The target was Caffeine-induced death protein 2 from Mortierellaceae, or possibly one domain of it: MPAIAETTCYNLSKFRATMKSFRVLDDNIMLRLNETNTHAEAACASFFNELVAAYQKRDASIKFCLETMDKNIAVKKEKLYQDPDDYTLKDSIMTDESKRQIIANESVVEDIVRGRSLKAFQEKCALFDLPGDMQEFLDKRHG

Its site was a largely helical surface mixing hydrophobic, polar and charged side chains. The starting design was a 73-residue minibinder: SPITEEQIEYYAAKFGRSIEEAVQYLDFINFVSGFGDNVEEPARKYIEFLKEFYEDDPDAHEKLAEAILKYVQ

In silico complex, binder last:
Amino acid sequence: MPAIAETTCYNLSKFRATMKSFRVLDDNIMLRLNETNTHAEAACASFFNELVAAYQKRDASIKFCLETMDKNIAVKKEKLYQDPDDYTLKDSIMTDESKRQIIANESVVEDIVRGRSLKAFQEKCALFDLPGDMQEFLDKRHG
Amino acid sequence: SPITEEQIEYYAAKFGRSIEEAVQYLDFINFVSGFGDNVEEPARKYIEFLKEFYEDDPDAHEKLAEAILKYVQ
């Protein structure tokens, strides 16, 4: 079951509010890290698991919306192929593609948010070994 | 054309805004960039587009007006 409803994918206000609700840990990262005994290996591991779970939920939500939008756009494009002079349908497709792009841009926001959160986490949990792919992600960033 | 992390961070820092607000501004700029020198008509089209996307948000007019005014000033 997706964490986000299909109708929410087409309502940007609800989509952004839902994504914001899934970012509470990241948005409060320093307060949460300051309350954590970051010298304890188990506490850092538990915190990291919370971050990963939040990232996976946000990834799944964006992916679900993009896949849903792509499916609906493909249906409309098939209809347009059969009636190429249907300008109302053509405008509807262009609108849907614009909505899709705005949702897709959320992945760029996610990269910034995660970069900031993982950097803060690594600074406080200095002895915790990040998985190689996440360490590589941080090493490629400029901030 | 894709929005980049550099663009988002640049505009967020320059205008003292969140990265989420910077993305909204960049979404508008990308939408209007294909219309050349005539900014007013693309801005009206973007507002109409956002009405379809914000139809359940009673504050959508104010959000649209704020974003558009920053661009056309």

Every structure and outcome here was computed, and none was measured. Each round made one substitution in the incumbent, the best design so far.

We began with I19D, in the binder's second helix, where isoleucine rested against target V109 and I112. The variant's predicted grip was looser than before. It could not be placed confidently, plausibly because a charge suits that hydrophobic patch poorly.

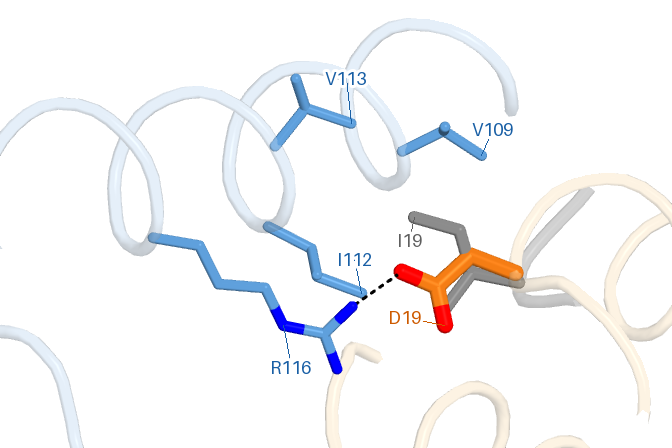
I19D near target V109, I112 and R116, with the old side chain gray, the new orange and target residues blue. Only one of the repeated predictions is pictured each time, with dashes for its possible hydrogen bonds; the text counts only contacts that most of the models share.

E5W replaced a first-helix glutamate that touched target V108 and I112, lay near D111 and formed a salt bridge with R141. With E5W, the modelled binder held the target less firmly. No reliable pose emerged, so blaming the lost charge pair is only an inference.

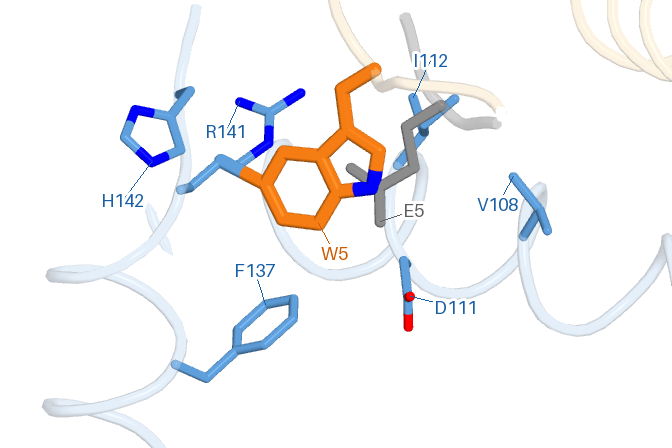
E5W with target V108, D111, I112 and R141.

E52D shortened a third-helix glutamate paired with target K99. Bottom line on E52D: predicted binding unaffected. Aspartate kept the salt bridge, suggesting that either length could reach. The starting design remained the incumbent, as ties were not carried forward.

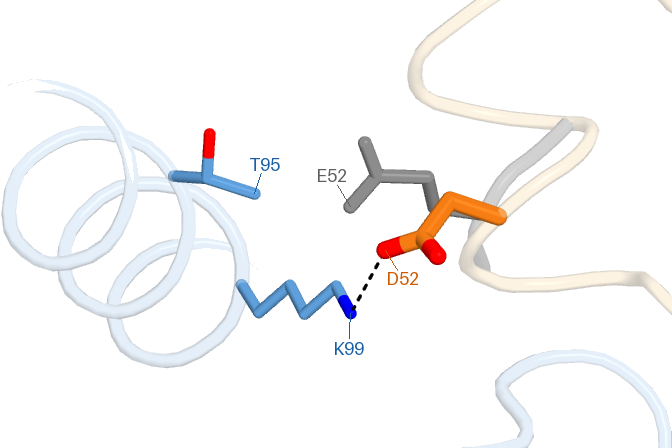
E52D with target T95 and K99.

Q24Y changed a second-helix glutamine that leaned on target R16. The computed grip was no tighter or looser. Tyrosine reached target L12, R16 and I102, but binder D27 lost its salt bridge to R16, perhaps cancelling the gain.

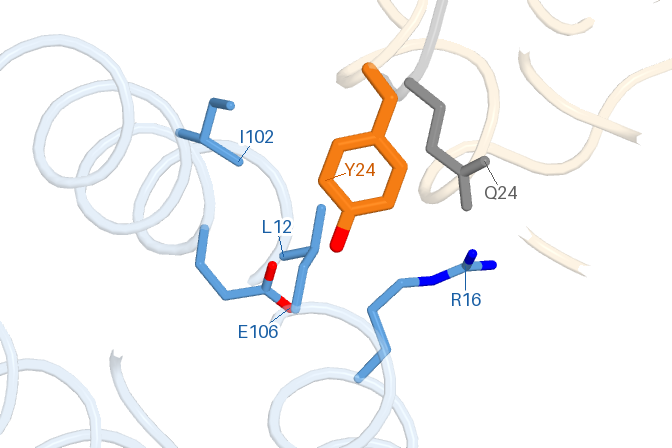
Q24Y with target L12, R16 and I102.

F53Q removed a third-helix ring nestled among target Y10, N11, L12, K99, I102 and I103, at a position whose backbone hydrogen-bonded to that of L12. The binder was predicted to hold on about as firmly. Glutamine kept only K99, now with a hydrogen bond, while binder F49 reached target L12, possibly compensating.

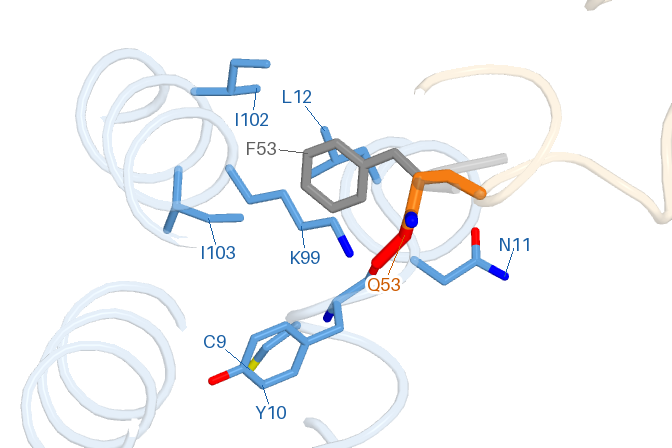
F53Q with target Y10, N11, L12, K99, I102 and I103.

D57S altered a loop aspartate hydrogen-bonded to target S13. Bottom line: predicted binding essentially unchanged. Serine only grazed S13, so that bond probably contributed little.

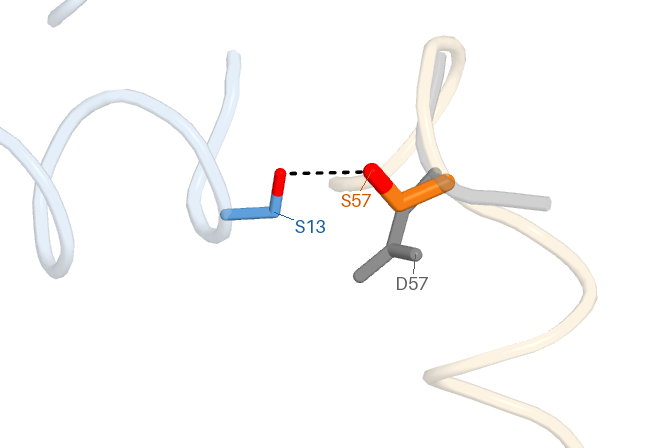
D57S with target S13.

D57M put methionine in place of the same partner of target S13. The modelled grip was much as before. Methionine found no lasting contact, again suggesting a dispensable bond.

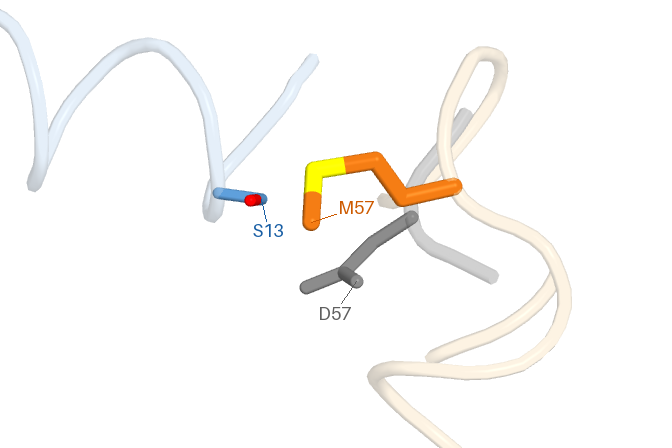
D57M with target S13.

D56N neutralized the neighbouring aspartate, which hydrogen-bonded to target N11 and paired with K14. With D56N, the modelled binder held the target just as firmly. Asparagine merely brushed N11; water may have competed for the original interactions, leaving them worth little.

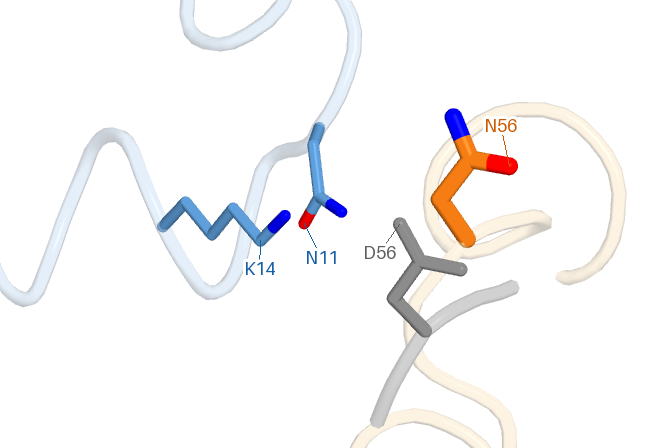
D56N with target N11 and K14.

D56H swapped that same partner of target N11 and K14 for histidine. Bottom line: no real change in computed binding. Histidine scarcely reached N11, and binder E9 gained contact with target I112. The aspartate again seemed optional, and the starting design stayed.

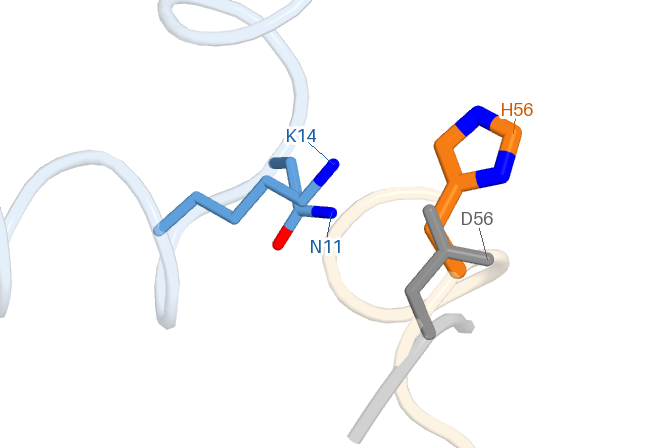
D56H with target N11 and K14.

F49N replaced a third-helix phenylalanine lying across target T95, S98, K99 and I102. The predicted grip was tighter, and this variant became the incumbent. Asparagine only skimmed T95 and K99. Among other shifts, binder V23 met target N105, and binder E20 met target R16, which lost its bridge to binder D27. An amide may suit this mostly polar stretch, though the gain could lie in those shifts.

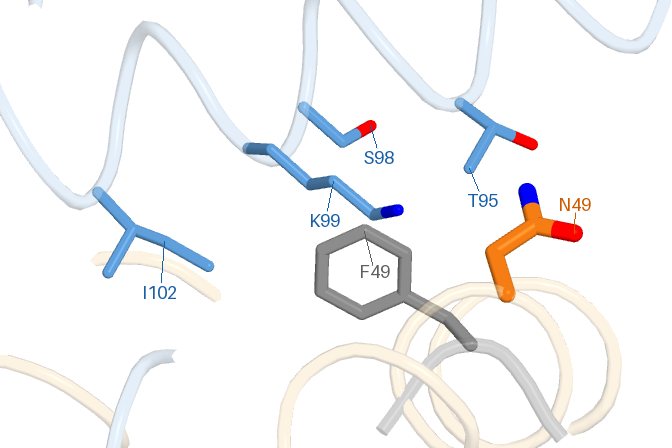
F49N with target T95, S98, K99 and I102.

D57E lengthened the loop aspartate, by now hardly touching target S13. The binder was predicted to hold less firmly, so the substitution was dropped. Glutamate's contact was equally faint, which explains little, although binder E20 lost its contact with target R16.

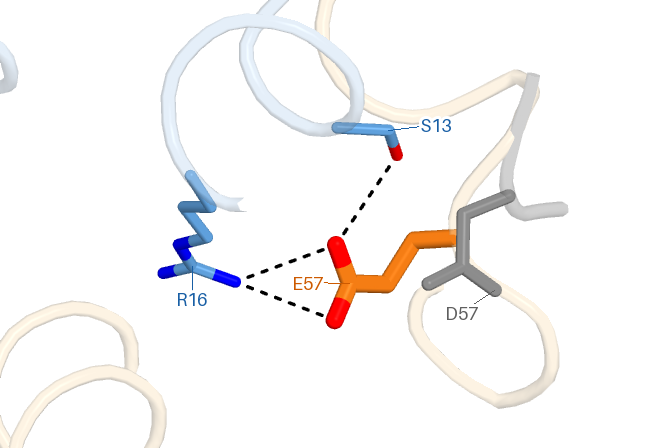
D57E with target S13 and R16.

F53W enlarged the ring seated among target Y10 to L12, K99, I102 and I103. Bottom line on F53W: poorer predicted binding, so phenylalanine stayed. Tryptophan retained only L12 and I102, without the backbone hydrogen bond, and binder K45 lost its bridge to target D91. Since glutamine had shed contacts harmlessly, albeit in an earlier incumbent, excess bulk seemed the likelier cause.

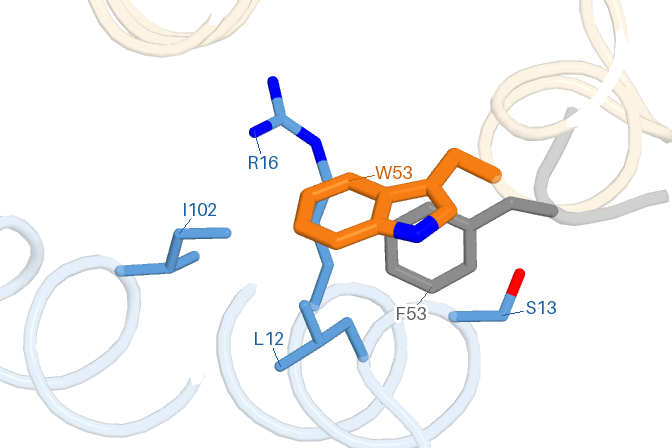
F53W with target L12, R16 and I102, the old binder laid onto the new pose.

I8V trimmed a first-helix isoleucine touching target V108 and I112. The computed grip was tighter, and V8 joined N49 in the incumbent. Valine kept only I112, while binder Q24 gained a hydrogen bond to target R16. The smaller side chain may have let the helices settle better.

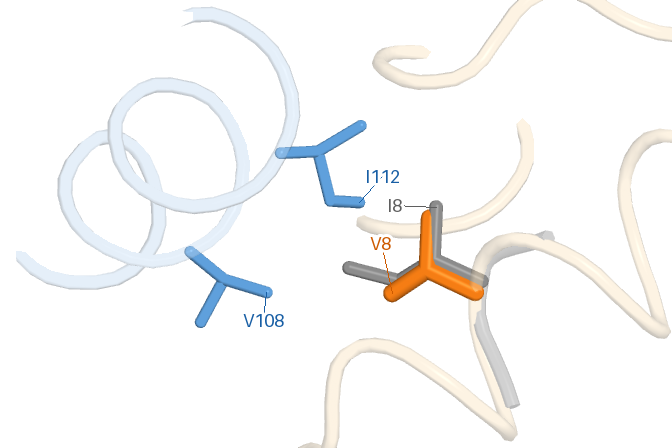
I8V with target V108 and I112.

V8L enlarged that valine beside target I112. With V8L, the modelled binder held the target far less firmly, so valine stayed. Leucine reached both V108 and I112, but binder E20 lost its salt bridge to target R16. Its size and different branching perhaps disturbed the fit elsewhere.

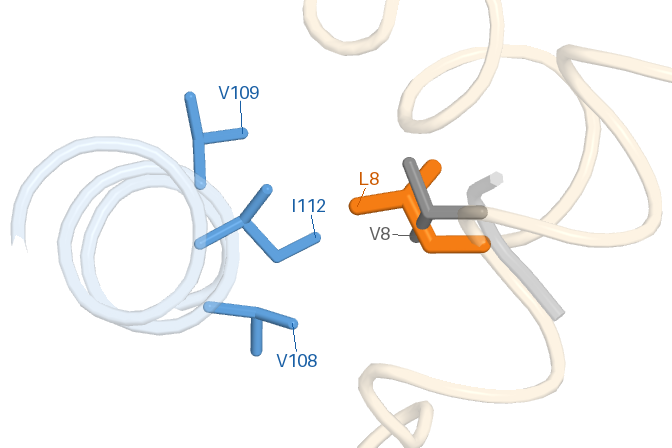
V8L with target V108, V109 and I112.

Q24N shortened the glutamine that now hydrogen-bonded to target R16 and touched I102. Bottom line on Q24N: improved predicted binding, and a new incumbent. Asparagine kept the bond and released I102. Binder L50 met target S98, while binder E20 lost both its R16 bridge and its unfavorable closeness to target E106. A compact amide may have fitted better, but these mixed changes leave the cause uncertain.

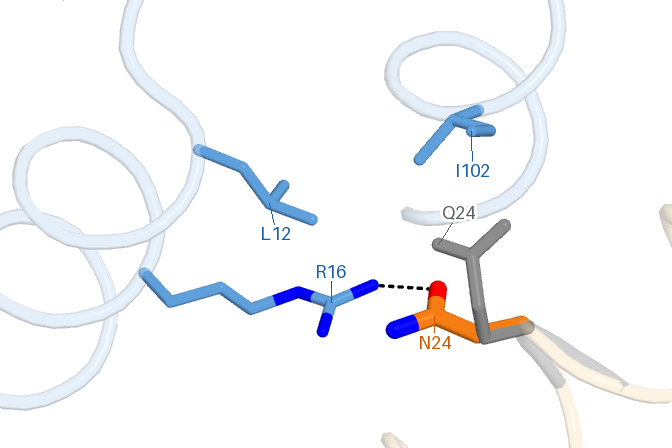
Q24N with target L12, R16 and I102.

D27G removed a second-helix side chain that touched target I102 and hydrogen-bonded to N105. The predicted grip was far tighter, and the substitution was kept. Glycine barely reached target Q101 and N105, but the binder shifted: its I19 traded target V109 for R116, its E20 regained the R16 bridge despite nearing E106 again, and its E5 left like-charged target D111. Glycine usually destabilizes helices, but here the freed space probably allowed better seating.

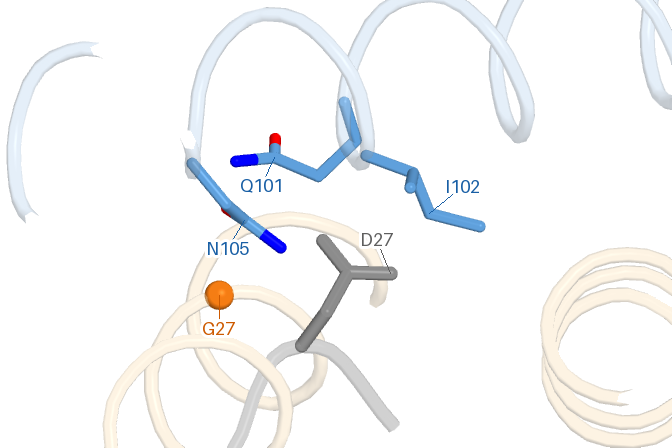
D27G with target Q101, I102 and N105.

The best design overall thus combined I8V, Q24N, D27G and F49N. It had a confidently modelled interface and was predicted to bind far better than the start: SPITEEQVEYYAAKFGRSIEEAVNYLGFINFVSGFGDNVEEPARKYIENLKEFYEDDPDAHEKLAEAILKYVQ

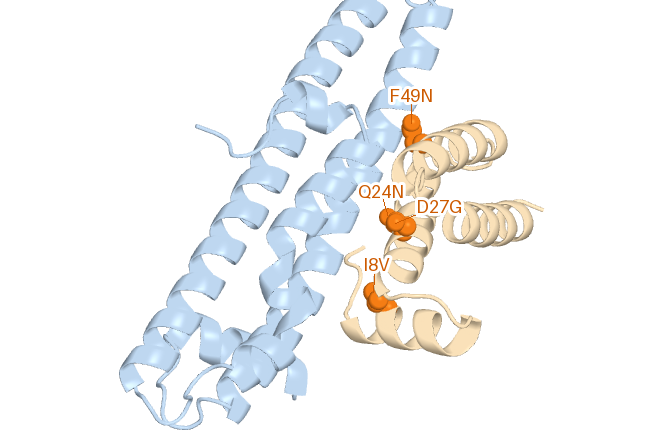
The whole final complex, target pale blue and binder pale orange, with side chains that differ from the start as orange spheres.

So what does this target want? Around target V108, V109 and I112, the predictions favored hydrophobic side chains of modest size, supplied by binder I3, V8, I19 and V23. Around target L12 and I102, the best design offered F53, with Y46 and L50 alongside, although glutamine had been tolerated at 53. Complementary charges bordered these patches, with binder E5, E9, E20, K45 and E52 pairing with target R141, R116, R16, D91 and K99, respectively. Many of these positions were never varied, so their importance rests on the modelled structure alone.

The predictions also favored smaller residues at several contact points: valine at binder position 8, glycine at 27, and asparagine at 24 and 49. In the final pose, binder N24 hydrogen-bonded to target N105, and binder N49 to target S98 and the backbone of T95. Nothing tried at loop positions 56 and 57 helped. The predictions argued against aspartate at 19, glutamate at 57, tryptophan at 5 or 53, and especially leucine at 8.